# Mutating a nanobody against ribosomal protein bL21

The target was large ribosomal subunit protein bL21 from Chloroflexota.

Target sequence: MKYAIIQSGGKQYRCEEGTTIEVDRLPVAAGAAHTFTDVLLVADEGNVKVGTPTVAGAQVTATALEEFKAPKVVAFRYKAKERQRKKRGHRQIYTRLKIEQIAE

Starting nanobody, numbered sequentially along the chain: EVQLVESGGGVVQPGGSLRLSCVASRIIVSKNIMAWYRQTPGNQRDWLATILKSGRLNYADSVKGRFTVSRDNAKNTVYLQMNSLRPEDTALYYCRDLEYDYWGQGTLVTVSS

In silico complex, binder last:
Amino acid sequence: MKYAIIQSGGKQYRCEEGTTIEVDRLPVAAGAAHTFTDVLLVADEGNVKVGTPTVAGAQVTATALEEFKAPKVVAFRYKAKERQRKKRGHRQIYTRLKIEQIAE
Amino acid sequence: EVQLVESGGGVVQPGGSLRLSCVASRIIVSKNIMAWYRQTPGNQRDWLATILKSGRLNYADSVKGRFTVSRDNAKNTVYLQMNSLRPEDTALYYCRDLEYDYWGQGTLVTVSS
Repeated sequence: MKYAIIQSGGKQYRCEEGTTIEVDRLPVAAGAAHTFTDVLLVADEGNVKVGTPTVAGAQVTATALEEFKAPKVVAFRYKAKERQRKKRGHRQIYTRLKIEQIAE
Repeated sequence: EVQLVESGGGVVQPGGSLRLSCVASRIIVSKNIMAWYRQTPGNQRDWLATILKSGRLNYADSVKGRFTVSRDNAKNTVYLQMNSLRPEDTALYYCRDLEYDYWGQGTLVTVSS
């Protein structure tokens, strides 16, 4: 089994070829390719390359599928003030990506 | 099973125009995100254009201003109008449903004098 760990937007994601992931919004149009070069780890059939901080020469190529908004997060609000929290409670936008290739 | 069938490819001189068609079955093009790609031998498929469910359009920089994507919902068809064609536009052109990841079999465009 081959997989990689990438960093995007301060978060880390596990990627396997042919699977989808949902990341914090990226400036990429639906259908367009996106390449991650911040690859922290690549594992292939038990062989593991660990980055310091990234694995040199490694890339993860993906196709953007769509953007979507998450449902609004409902917190315990009995004590919270309303107007500013509602503005700051904006729905988070995500980009769905299909992982095409993990290159090392 | 979903089928996407491209047509309209052919041989055209540089500076010419072609319109490609992608007829869909078992999906509704206006309820899906539809895109066009092309592929030259030995290379990966390159994204060209996308039409969103809303009708909003996105284009790759390499074709912006020359290619136009549209759809005819009554015919369940997506089109790619290609103008000002160049020899480097020679490729196999594919239609793709992005949500369910279906591809057509492609239609060949050759731009040659």

All structures and binding outcomes here came from prediction, and none was measured.

Mutant 1. I33R with N58Y: a far worse predicted binder than the starting design, which served as the template. Binder I33 in CDR1 had grazed target L65 and E66, and binder N58 in CDR2 had rested on target A29. Both replacements were larger, so crowding was possible, but no reliable complex was modelled to show where the trouble lay.

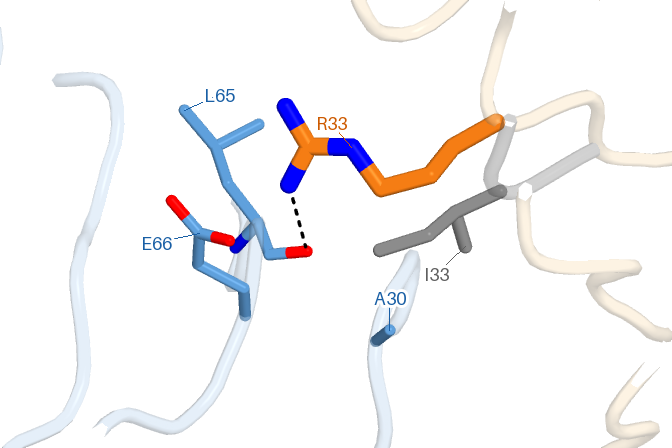
I33R near target A30, L65 and E66, with the old side chain gray, the new one orange and target residues blue. Dashes in these pictures mark polar contacts in a single prediction; the text counts only contacts that most of the models share.

Mutant 2. For predicted binding, L52N with L98T was highly detrimental. Binder L52 in CDR2 had brushed target A30, and binder L98 in CDR3 had lain against target G31. Smaller, polar side chains may have covered this alanine and glycine patch poorly, although the mutant's position on the target was too uncertain to tell.

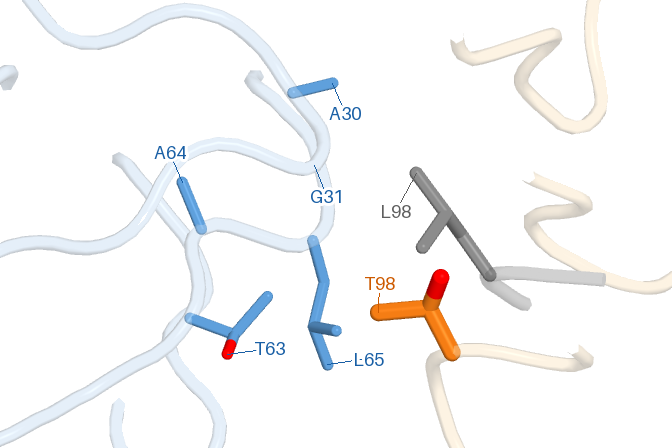
L98T with target A30, G31 and T63 to L65.

Mutant 3. Swapped into the template, L98F and D101A severely impaired predicted binding, leaving no dependable pose. Binder D101 in CDR3 had packed against target K98 and formed a salt bridge with it, which alanine could not do. Phenylalanine also put a rigid ring where leucine had met target G31, so either mutation could have been responsible.

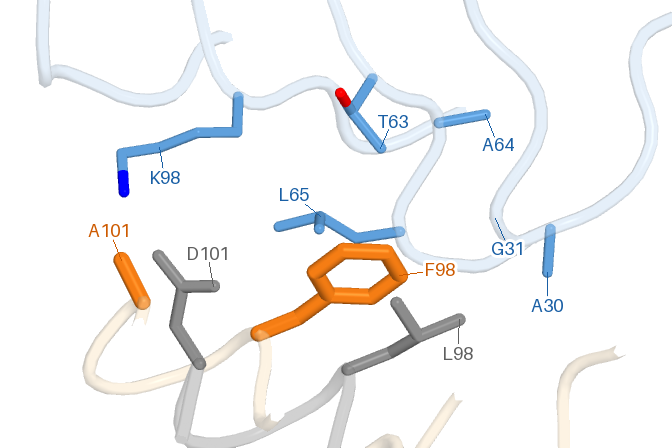
L98F and D101A with target G31, L65 and K98.

Mutant 4. With N58T and R96W, predicted recognition of the target was much poorer than in the template. Binder R96 in CDR3 had formed a salt bridge with target E100, despite lying near the positive target K98. Tryptophan could not supply that charge, a plausible cost, but the pose was unresolved and the mutation beside target A29 may have contributed.

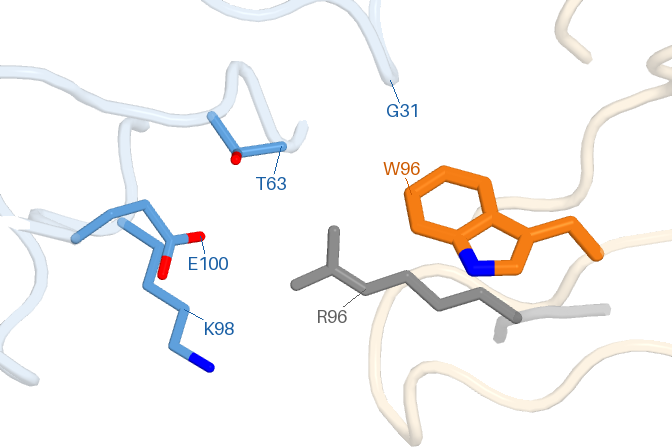
R96W with target G31, T63, K98 and E100.

Mutant 5. What L52V and D101H produced was weaker predicted binding, and the template was kept. Valine shortened a side chain that had only just reached target A30, while histidine, usually neutral, replaced the negative partner of target K98. Loss of that charge pair seemed the likelier cause, though the new contacts could not be established.

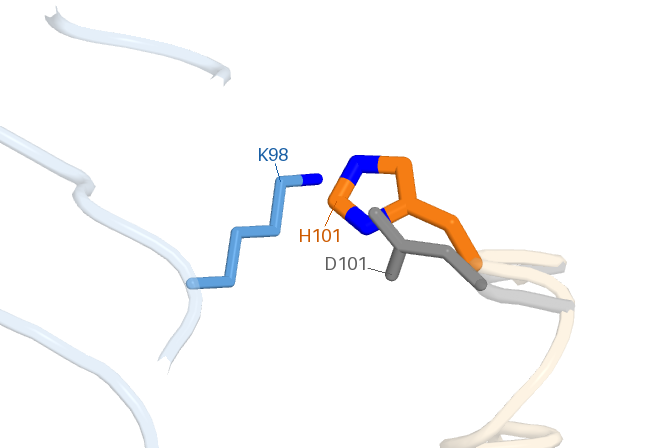
D101H beside target K98, overlaid on the template's pose.

Mutant 6. With K53R and N58I, the predicted interaction was strengthened. Binder K53 in CDR2 had made no lasting contact, whereas arginine formed a salt bridge with target E66, perhaps through its longer reach and broader charged group. Binder I58 touched target A29 more lightly than asparagine had. The bridge was an appealing explanation, but the mutations were not separated, and both entered the template.

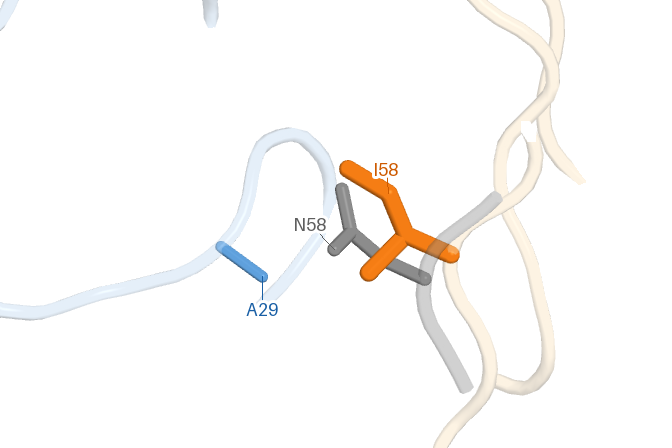
N58I beside target A29.

Mutant 7. L57I with I58L: essentially no change in predicted binding. Neither side chain at binder position 57 engaged the target consistently. Binder L58 settled against target A29, which isoleucine had only skimmed, but the closer packing brought no evident benefit. Neither mutation was kept.

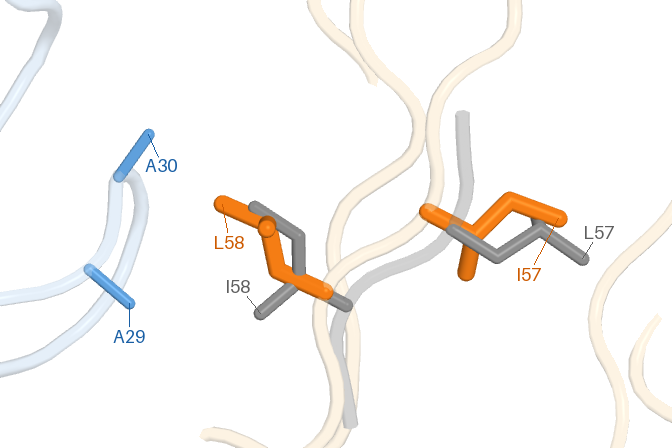
L57I and I58L with target A29 and A30.

Mutant 8. As far as predicted binding went, L52K with R96N was very damaging, and no convincing complex emerged. Asparagine removed the charge that had paired binder R96 with target E100, while lysine placed a charge where leucine had lightly met the nonpolar target A30. As in mutant 4, losing the arginine was a reasonable suspect.

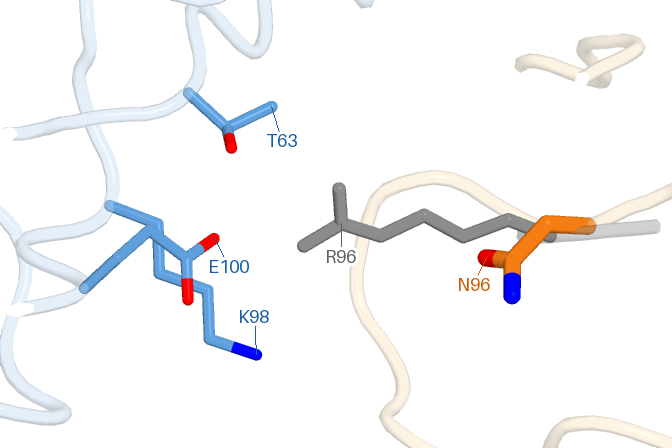
R96N with target T63, K98 and E100.

Mutant 9. Introduced into the template, L98F and D101K sharply reduced predicted binding. Binder L98 had by now been covering both A30 and G31 of the target, and binder D101 had still paired with target K98. Reversing that charge would be expected to turn attraction into repulsion, though no trustworthy pose showed this, and the ring may also have fitted badly.

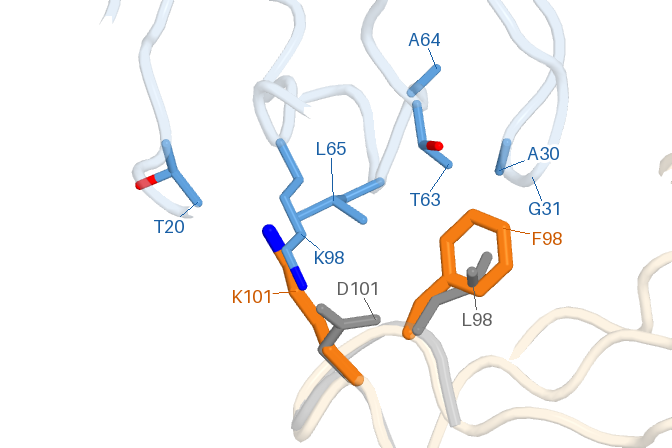
L98F and D101K overlaid on the template's pose, with target A30, G31, L65 and K98.

Mutant 10. With I58S and E99L, predicted recognition improved over the template. Serine, like isoleucine, only grazed target A29. Binder E99 in CDR3 had no steady partner, although in the starting design it had sat near the like-charged target E66; leucine now brushed that residue. Binder framework residue W47 also gained a hydrogen bond to the backbone of target A30. Removing an acid near another acid may have helped, and both mutations were carried forward.

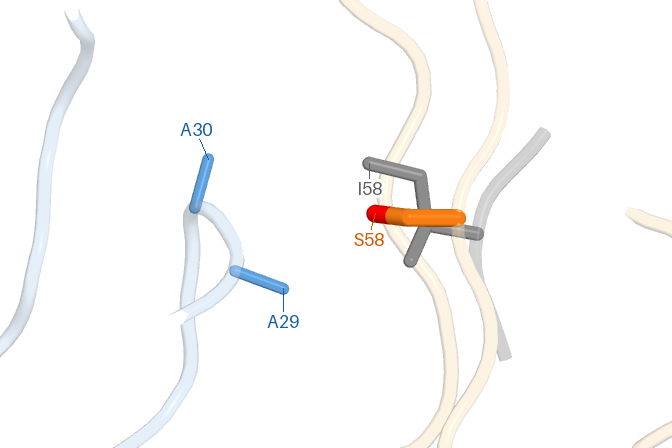
I58S with target A29 and A30.

Mutant 11. R96S and L99G produced much weaker predicted binding, with no clear placement on the target. Serine could not maintain the salt bridge to target E100. Glycine gave up leucine's slight contact with target E66 and may also have made CDR3 more flexible.

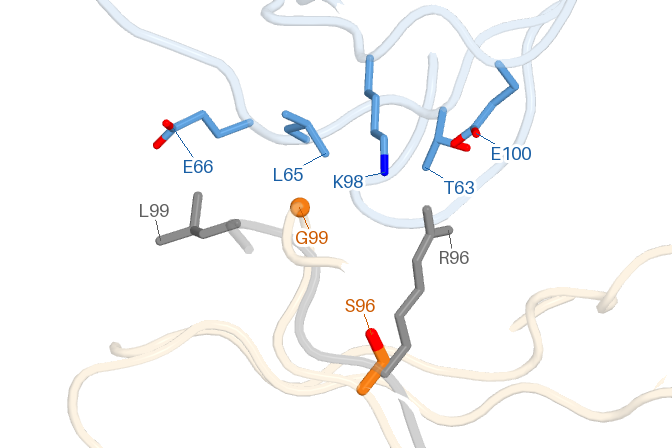
R96S and L99G with target L65, E66, K98 and E100.

Mutant 12. With binder mutations I33N and Y100E, the modelled interaction grew stronger. Binder I33 had been leaning on target E66, whereas asparagine hydrogen-bonded to the backbone of target L65, suggesting that an amide suited this strand. Binder position 100 had no persistent contact before or after, and the bond from binder W47 to target A30 disappeared. Both mutations joined the template, their separate contributions unknown.

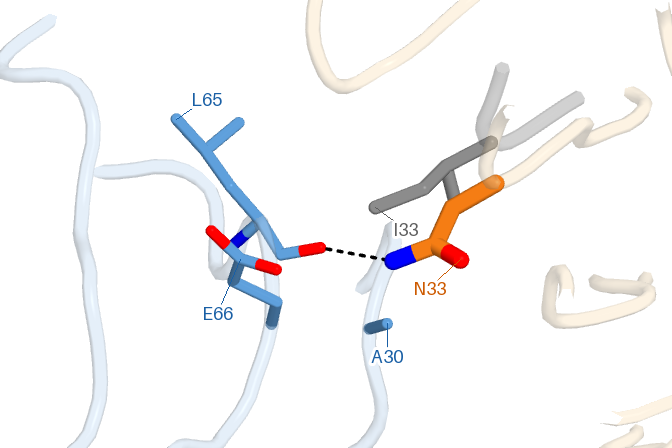
I33N with target A30, L65 and E66.

Mutant 13. L98M with D101E: a far worse predicted binder. Methionine lay against target G31 and L65, where leucine had covered target A30 and G31. Glutamate retained both the packing and the salt bridge with target K98, but binder R96 lost its bridge to target E100. These conservative but longer replacements appeared to have disturbed a neighboring interaction.

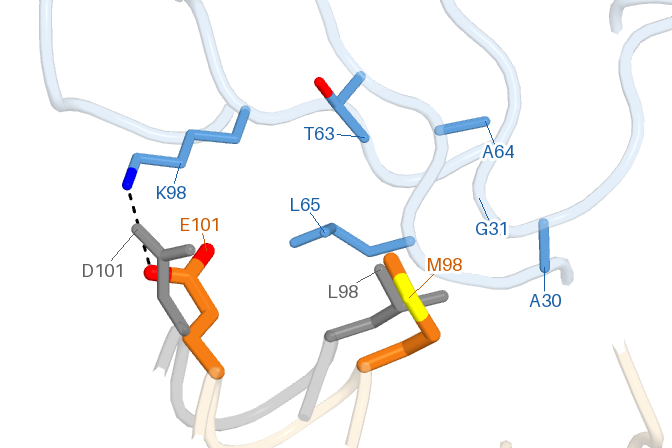
L98M and D101E with target A30, G31, L65 and K98.

Mutant 14. For predicted binding, T50W with L99R was strongly detrimental. Binder T50 in CDR2 had nestled against target A30 and hydrogen-bonded to its backbone, and binder L99 had come to rest on target L65 and E66. Tryptophan may have been too bulky for threonine's place, but without a credible pose the arginine could not be cleared.

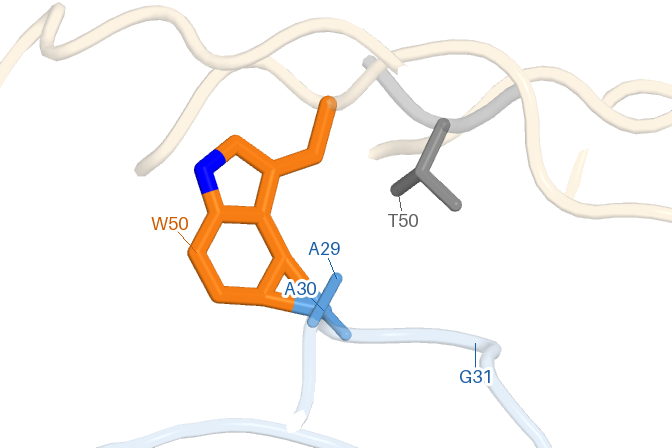
T50W with target A29, A30 and G31.

Mutant 15. Placed in the template, T50N and R96D greatly impaired predicted binding and left the complex ill defined. Aspartate put a negative charge where arginine had paired with the negative target E100, probably causing repulsion. Asparagine could still form hydrogen bonds, but perhaps not with the geometry threonine had offered target A30.

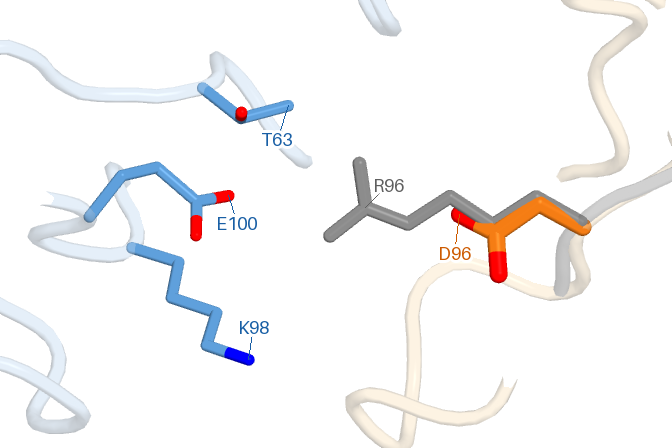
R96D overlaid on the template's pose, with target T63, K98 and E100.

Mutant 16. With R96N and L99F, predicted recognition was far poorer than in the template. Phenylalanine covered target L65 and E66 as leucine had, but binder N96 lost the bridge to target E100 and found no other stable contact. Packing also vanished between binder Y37 and target G31, and between binder D101 and target K98. This suggested that the arginine had helped seat the wider interface.

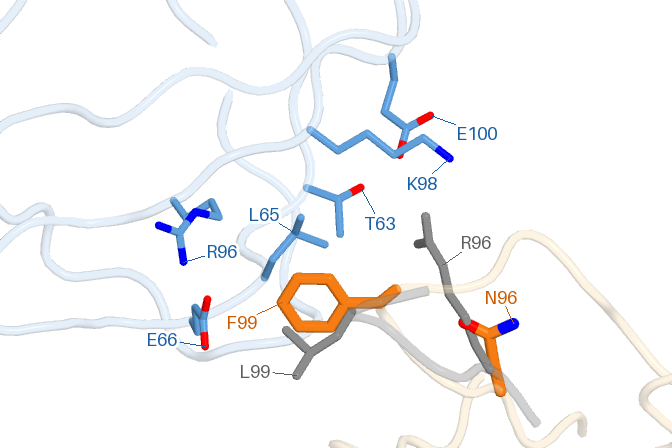
Binder R96N and L99F with target L65, E66, K98 and E100.

Mutant 17. What T50R and L99Q yielded was much weaker predicted binding. A long, charged side chain replaced the compact threonine at target A30, and a polar one replaced the leucine on target L65 and E66. No reliable pose was available, but the result fitted a need for threonine's size and shape at binder position 50.

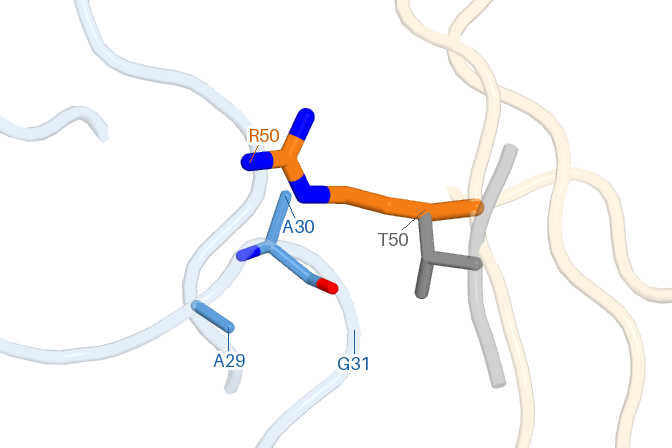
T50R with target A29, A30 and G31.

Mutant 18. With L52Y and L98A, the predicted interaction was greatly weakened, and its geometry became uncertain. Alanine was probably too short to cover target A30 and G31 as leucine had. Tyrosine meanwhile added bulk at a position that had only skimmed target A30, so a gap, crowding or both were possible.

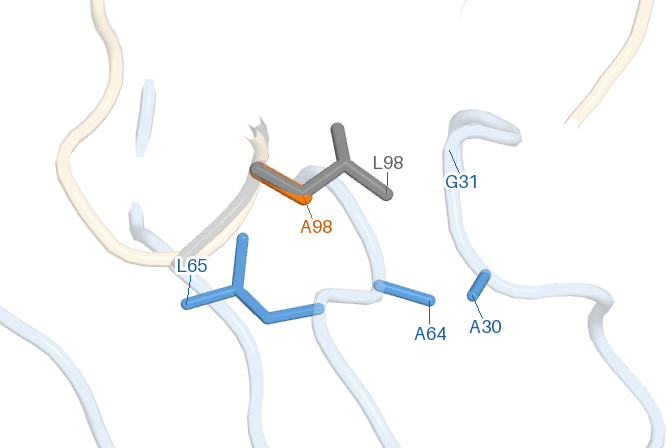
L98A overlaid on the template's pose, with target A30, G31, A64 and L65.

Mutant 19. N33S with D101E: a much worse predicted binder. The shorter serine lost the hydrogen bond to the backbone of target L65. Glutamate kept the salt bridge to target K98 but no longer packed against it, and it approached the like-charged target E100. Binder R96 lost its bridge to target E100, as in mutant 13, pointing to glutamate's extra length as a shared cause.

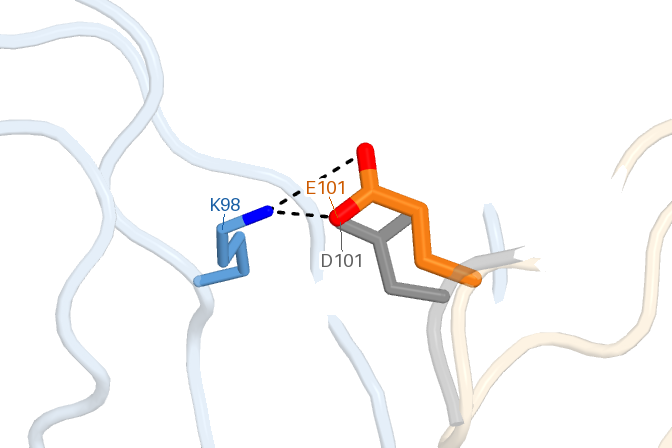
D101E beside target K98.

The best design was mutant 12, which carried I33N, K53R, N58S, E99L and Y100E relative to the starting nanobody. It was predicted to bind far better than the start, and its interface was modelled with confidence.

Final sequence: EVQLVESGGGVVQPGGSLRLSCVASRIIVSKNNMAWYRQTPGNQRDWLATILRSGRLSYADSVKGRFTVSRDNAKNTVYLQMNSLRPEDTALYYCRDLLEDYWGQGTLVTVSS

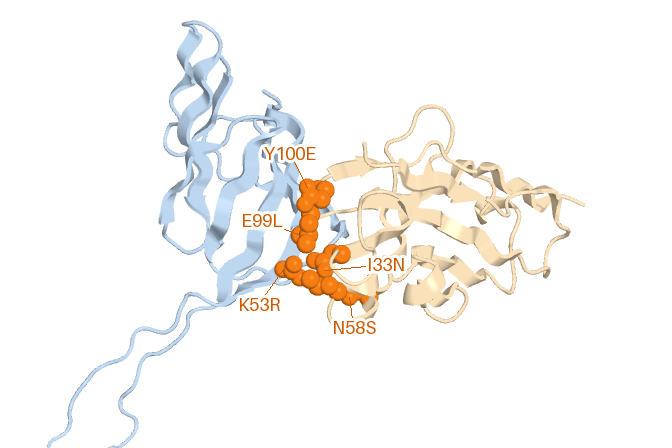
The final complex, with the target pale blue, the binder pale orange and side chains that differ from the start as orange spheres.

The predictions favored a close fit over the small target residues A29 to A32. The binder's aromatic framework residues Y37 and W47, never varied, packed there alongside T50 and L98, with the hydroxyl-bearing Y37 and T50 hydrogen-bonding to the target backbone. They also favored two neighboring charge pairs: binder R96 with target E100, and the short binder D101 with target K98. Around target L65 and E66, the preferred binder offered an amide at 33 for the backbone, arginine at 53 for a salt bridge and leucine at 99 for packing. Binder position 58 accepted several side chains, and contacts did not explain any role for binder E100.

The predictions argued against removing or reversing the binder's charges at 96 and 101, lengthening the acid at 101, or replacing T50 or L98. Mutants at binder L52 also fared poorly, but always alongside a mutation at one of those positions. Because every mutant carried two mutations, each preference at a single position remained an inference.